Stepwise substitutions in a minibinder against a phage head morphogenesis domain-containing protein

The binder covers a surface formed by the target's N-terminal helix, the neighbouring strands and a short helix near the C-terminus, where aromatic and aliphatic side chains lie among charged ones. The target is a phage head morphogenesis domain-containing protein from Candidatus Jettenia sp. AMX1, and the binder is a helical minibinder of 65 residues. All structures and outcomes here come from computational prediction, and none from experiment.

Target sequence: MADKEHKKYIQKLYKFFMENKDDRPYWQWIAIVDPSTCTQCKVLDGKVFYYNDPIWQKHLPPIHKGCRCRFRAYDHEDIKEKRLCVSKGEHYV

Starting binder: PIYLSDKELIDYLEDYDDEMMKIDLEEQIEILKEMIEIIEKQGSTNKFIKQMYEFLKELLEMLSQ

Backbone model:
Amino acid sequence: MADKEHKKYIQKLYKFFMENKDDRPYWQWIAIVDPSTCTQCKVLDGKVFYYNDPIWQKHLPPIHKGCRCRFRAYDHEDIKEKRLCVSKGEHYV
Amino acid sequence: PIYLSDKELIDYLEDYDDEMMKIDLEEQIEILKEMIEIIEKQGSTNKFIKQMYEFLKELLEMLSQ
């Protein structure tokens, strides 16, 4: 998927997850980790932020050329079952 | 009867999303059709899965243009 299509994909994904934020407010950053992946995407991979964390407004994927990052939406039981912690985006930007 | 629970279906479809990021446009279109087909065959009353279904159809239309 080219950068332009990836950006549109992310805009559609964001809209979809916002429609469900009351049920699935925990969004996990998901990267493809390979030799082309930037350091910031590697650091963010697997991190969970609440849906309204400023990171999703200021650093929504794609964050650079060739970015393949996206995100997943979880409910509270998912967070508990997967043993995930909710982070603050301000610590990563 | 349903083969997967709602949570299992969501997890299964998330694996397809990972695959989509690694392949070309023609393959992406085929993966989207497969994801849509999986939801249609299993059926679900889960609100999130219904919304995912609509999202996948919109994405397929976008990439097929």

Initially, binder helix 1 forms salt bridges with target Arg70, Arg72, Asp75 and Asp78, while binder helix 3 lies along target Tyr9, Lys12, Leu13 and Phe16. Each step alters the binder and is compared with the parent, the best design up to that point.

Step 1. The predicted result of Leu59 to Ile is improved binding. Leucine at this helix 3 position rests against target Tyr9; isoleucine keeps that contact and also reaches target Lys12. Its different branching may fit better between the ring and the nonpolar stem of the lysine. Ile59 is carried forward.

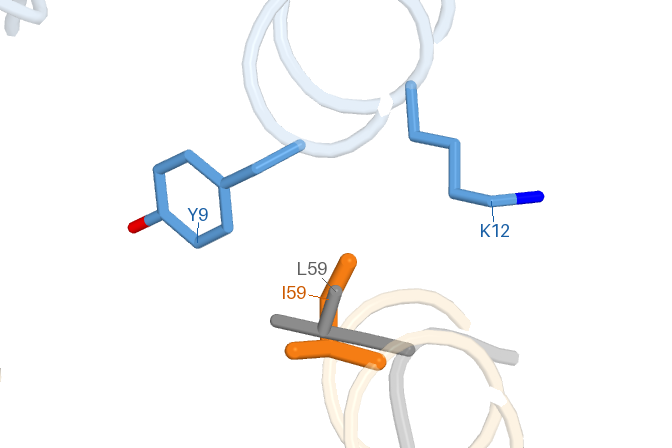
Leu59 to Ile beside target Tyr9 and Lys12, with the old side chain in gray, the new one in orange and target residues in blue. These views use one predicted model apiece and draw its polar contacts as dashes; the text goes by what most predictions agree on, which may be fewer bonds.

Step 2. Relative to the parent, Leu25 to Lys does essentially nothing to predicted binding. The leucine, in helix 2, has no persistent target contact, whereas lysine forms a salt bridge with target Glu5. An exposed ion pair may gain little over the hydration it replaces. The parent is retained.

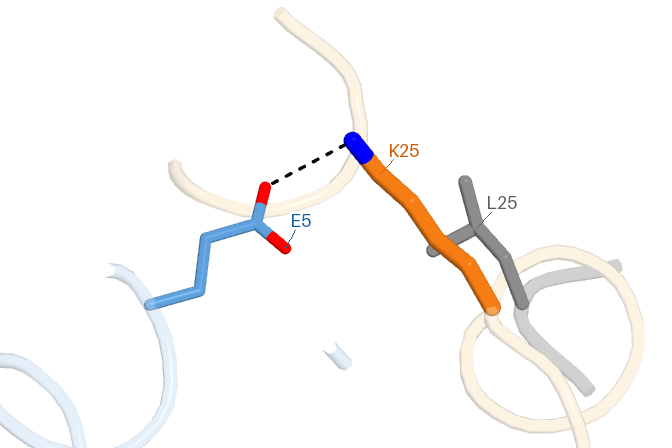
Leu25 to Lys, shown with target Glu5.

Step 3. Met52 to Phe leaves predicted binding much as it was. Either side chain lies against target Phe16 from helix 3, so the ring brings no new partner. Elsewhere, binder Glu14 exchanges a backbone hydrogen bond to target Arg72 for a salt bridge with it. The substitution is not kept.

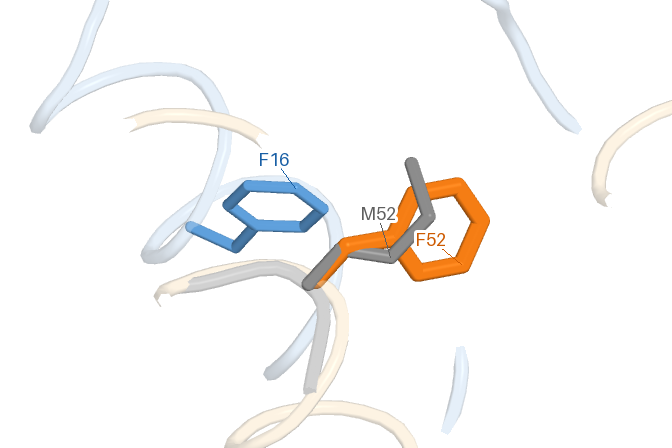
Met52 to Phe, shown with target Phe16.

Step 4. Phe48 to Ile with Gln51 to Glu, both in helix 3, appears strongly detrimental to predicted binding. Phe48 contacts target Phe16, Phe17, Asn20 and Arg24; isoleucine loses both aromatic partners and picks up target Asp23. Glu51 preserves the glutamine's packing on target Phe16 and hydrogen bond to Asn20, but puts negative charge near target Glu19. Lost packing, repulsion or both could be responsible. The pair is discarded.

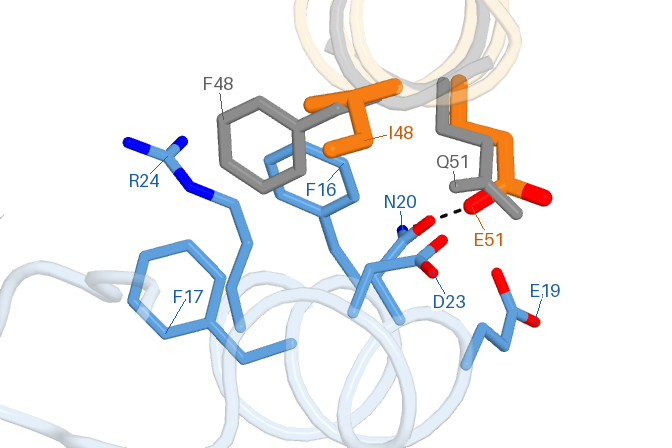
Phe48 to Ile and Gln51 to Glu, shown with target Phe16, Phe17, Glu19, Asn20, Asp23 and Arg24.

Step 5. When Lys22 to Tyr and Lys47 to Glu are introduced, predicted affinity holds. Tyrosine sits against target Ile32 from helix 1, as the lysine does, and position 47 in helix 3 only grazes the target with either charge. Binder Asp17 rearranges its polar contacts and binder Asp18 loses its salt bridge to target Arg70, with no evident net effect. The parent stands.

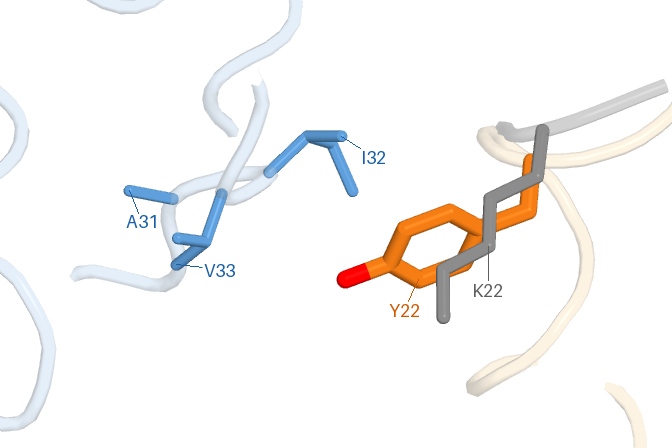
Lys22 to Tyr, shown with target Ala31, Ile32 and Val33.

Step 6. For Asp18 to Trp with Met52 to Trp, the prediction is that binding deteriorates sharply. In the parent, Asp18 in helix 1 pairs with target Arg70 and Arg72, and Met52 touches target Phe16. The variant cannot be placed reliably on the target, so its contacts are unknown. Two bulky indole rings may be hard to accommodate, and one displaces a well-paired charge, but their effects cannot be separated. Neither is kept.

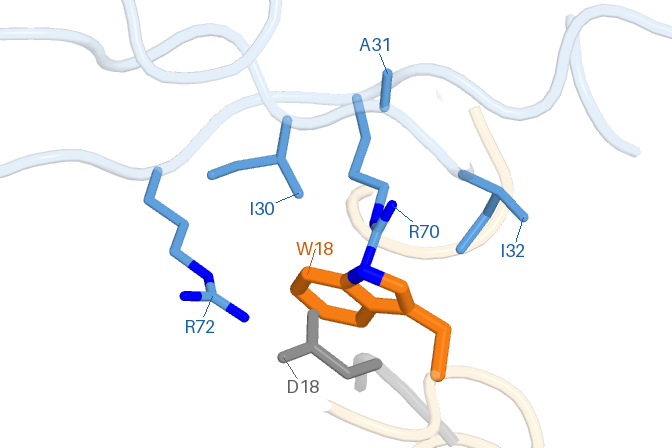
Asp18 to Trp, with the variant laid onto the parent's pose beside target Ile30, Ala31, Ile32, Arg70 and Arg72.

Step 7. The variant with Asp17 to Tyr and Ile59 to Met is predicted to bind about as well as the parent. Asp17, in helix 1, hydrogen-bonds to target Tyr9 and pairs with Arg70; tyrosine packs against both instead, while binder Met21 loses touch with them. Met59 keeps target Tyr9 but not Lys12. New salt bridges from binder Glu14 to target Arg70 and binder Asp15 to target Arg72 may offset the losses. The parent is unchanged.

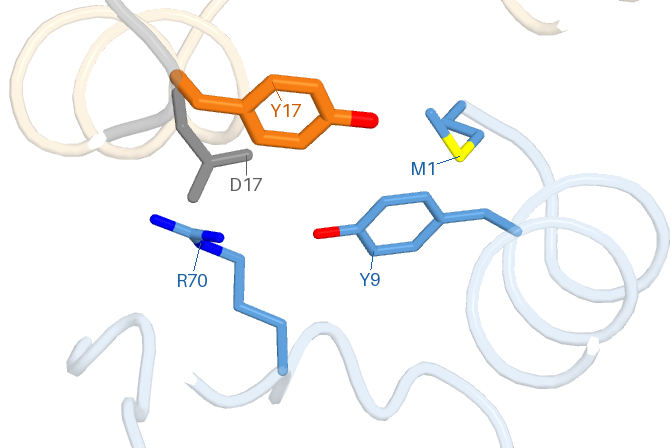
Asp17 to Tyr, shown with target Met1, Tyr9 and Arg70.

Step 8. Ile10 to Leu with Asp17 to Gly, both in helix 1, boosts predicted binding. Position 10 only brushes target Arg24 before and after, and glycine gives up the aspartate's bonds to target Tyr9 and Arg70. Binder Glu14 and Asp15 now pair with target Arg70 and Arg72, respectively, and binder Met21 reaches target Arg68, although binder Glu58 loses its bridge to target Lys12. Helix 1 may settle more favorably, but the same new salt bridges arise in step 7 without a gain, so they are an incomplete explanation. Both substitutions are carried forward.

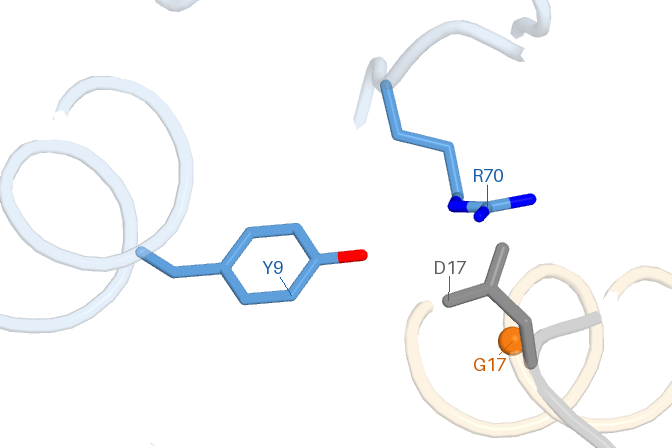
Asp17 to Gly, shown with target Tyr9 and Arg70.

Step 9. Met52 to Phe, made in the new parent, appears inconsequential for predicted binding. Both residues again contact target Phe16, suggesting that either hydrophobic side chain serves. Met52 stays.

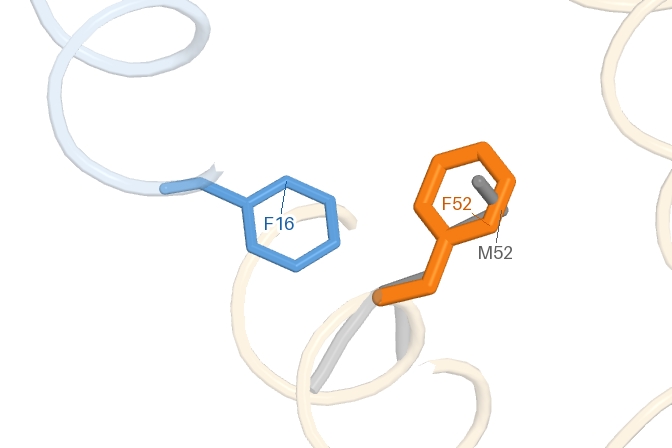
Met52 to Phe, shown with target Phe16.

Step 10. With Asp6 to Pro and Phe48 to Val in the binder, predicted affinity falls steeply. Position 6 makes no lasting target contact in either form, though proline could disturb helix 1. Valine keeps target Phe16 and Asn20 but loses Phe17 and Arg24. Helix 1 contacts also shift: binder Asp11 trades target Lys82 for Arg24 and approaches the like charge of target Asp78. Neither substitution can be singled out, and both are dropped.

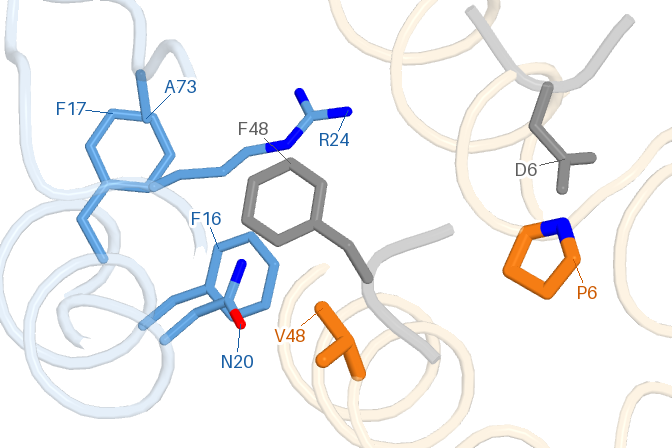
Phe48 to Val and Asp6 to Pro, shown with target Phe16, Phe17, Asn20, Arg24 and Ala73.

Step 11. The prediction for Met62 to Asp is that binding holds steady. Methionine, near the end of helix 3, lies against target Glu5, Lys8 and Tyr9; aspartate instead forms a salt bridge with target Lys12, and binder Leu63 loses contact with target Met1. The ion pair plausibly compensates for the packing. The parent is retained.

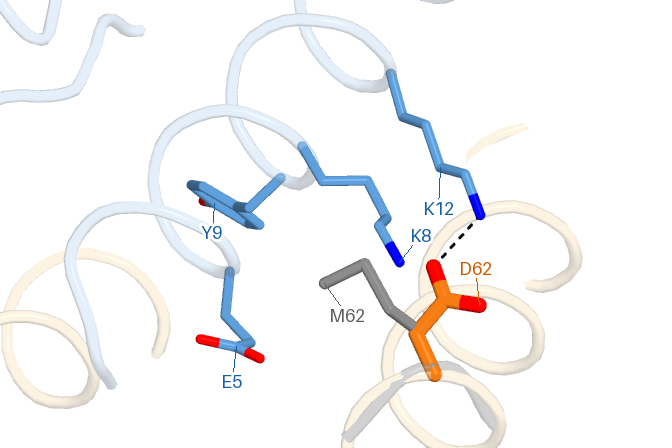
Met62 to Asp, shown with target Glu5, Lys8, Tyr9 and Lys12.

Step 12. Relative to the parent, combining Pro1 to Asn, Phe48 to Val, Gln51 to Asp and Met52 to Phe improves predicted binding. Position 1, in the N-terminal loop, remains without a stable contact. Val48 touches target Asn20 and Arg24 but neither Phe16 nor Phe17. Asp51 keeps its predecessor's contacts with target Phe16 and Asn20 despite nearing Glu19, and Phe52 lies on target Phe16. Binder Lys47 gains hydrogen bonds to target Asn20 and the Glu19 backbone, and binder Glu58 regains target Lys12. Thus neither losing Phe48 nor placing an acid at 51 is necessarily harmful. Phe52 might make up for the missing ring, but no variant isolates this. All four are carried forward.

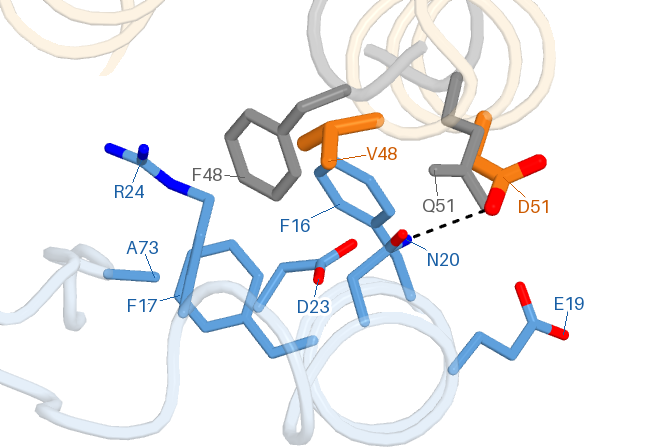
Phe48 to Val and Gln51 to Asp, shown with target Phe16, Phe17, Glu19, Asn20, Asp23, Arg24 and Ala73.

Step 13. Asp18 to Thr with Leu25 to Lys leaves predicted binding roughly level. Threonine keeps the aspartate's contact with target Ile30 but forfeits its salt bridges to Arg70 and Arg72, while Lys25 again pairs with target Glu5. Neighbouring binder acids may suffice for the arginines, which suggests that lost charge alone does not explain step 6. The parent stands.

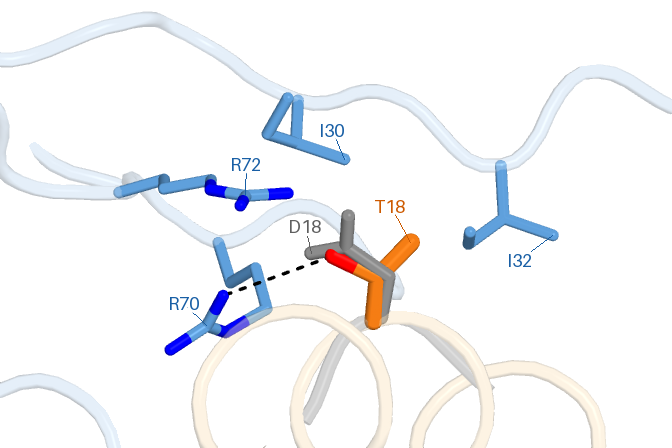
Asp18 to Thr, shown with target Ile30, Ile32, Arg70 and Arg72.

Step 14. Lys7 to Arg with Tyr16 to Gln, both in helix 1, appears beneficial to predicted binding. Arginine keeps the salt bridges to target Asp75 and Asp78, without the lysine's proximity to the positive target Arg24. Position 16 has no consistent contact either way. Binder Glu14 gains packing on target Phe17 and a bridge to Arg24, while binder Met20 loses target Tyr9. Better charge matching may contribute, though the credit belongs to the pair. Both are carried forward.

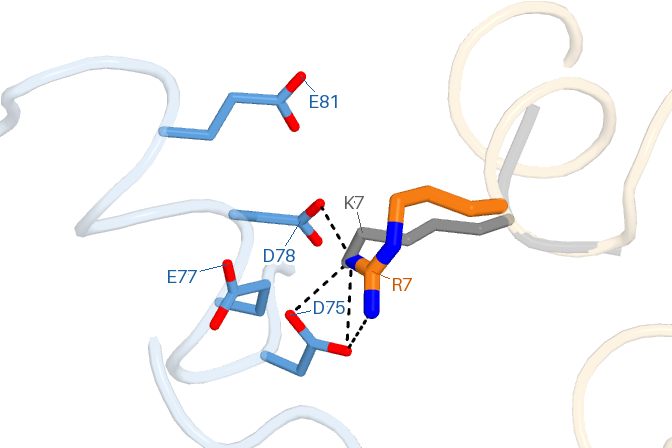
Lys7 to Arg, shown with target Asp75, Glu77, Asp78 and Glu81.

Step 15. When Phe55 to Pro is introduced, predicted affinity falls. The phenylalanine, in helix 3, spans target Tyr9, Lys12, Leu13 and Phe16, of which proline reaches only Phe16. Proline probably leaves this patch underfilled and, lacking a backbone NH, may also distort the helix. Phe55 stays.

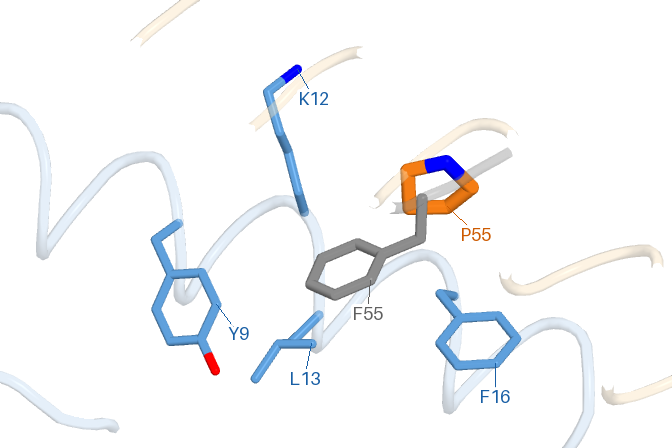
Phe55 to Pro, shown with target Tyr9, Lys12, Leu13 and Phe16.

Step 16. The predicted result of Phe55 to Trp is essentially unchanged binding. Tryptophan covers the same target residues as phenylalanine, suggesting that the patch accepts a larger ring without rewarding it. The parent is retained.

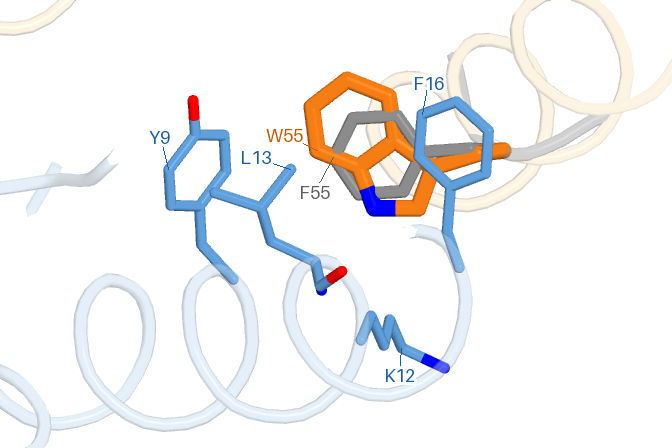
Phe55 to Trp, shown with target Tyr9, Lys12, Leu13 and Phe16.

The best design is that of step 14, which accumulates the substitutions of steps 1, 8, 12 and 14. It is predicted to bind far better than the starting design, and its interface is modelled with confidence.

Final binder: NIYLSDRELLDYLEDQGDEMMKIDLEEQIEILKEMIEIIEKQGSTNKVIKDFYEFLKEILEMLSQ

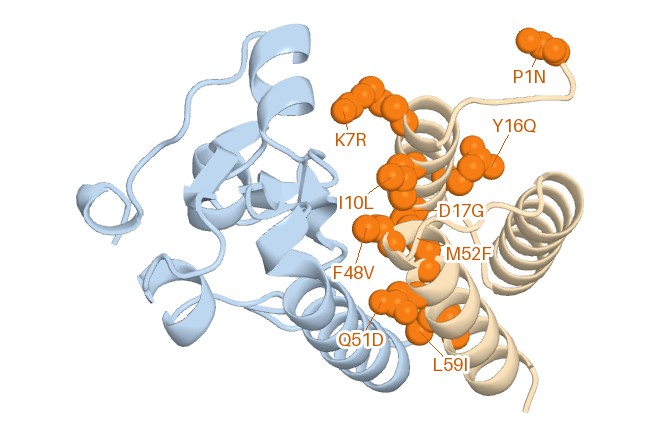
The final complex, with the target in pale blue, the binder in pale orange and side chains that differ from the start as orange spheres.

On the target's N-terminal helix, the predictions favor hydrophobic cover of Tyr9, Lys12, Leu13 and Phe16: an aromatic ring at binder position 55, isoleucine over leucine at 59, and methionine or phenylalanine at 52. Binder Lys47 and Asp51 hydrogen-bond to target Asn20, and Val48 is favored only within the step 12 combination.

Along binder helix 1, the favored design matches charges. Arg7 faces target Asp75 and Asp78, while Asp11, Glu14, Asp15 and Asp18 together engage target Arg24, Arg70, Arg72 and Lys82. Met21 adds packing against target Tyr9 and Ile32, and position 17 needs no side chain when accompanied by Leu10. New salt bridges from binder positions 25 and 62 bring no predicted advantage. The predictions disfavor proline at 55, tryptophans at both 18 and 52, and shrinking Phe48 alongside either Pro6 or Glu51 while 52 remains methionine.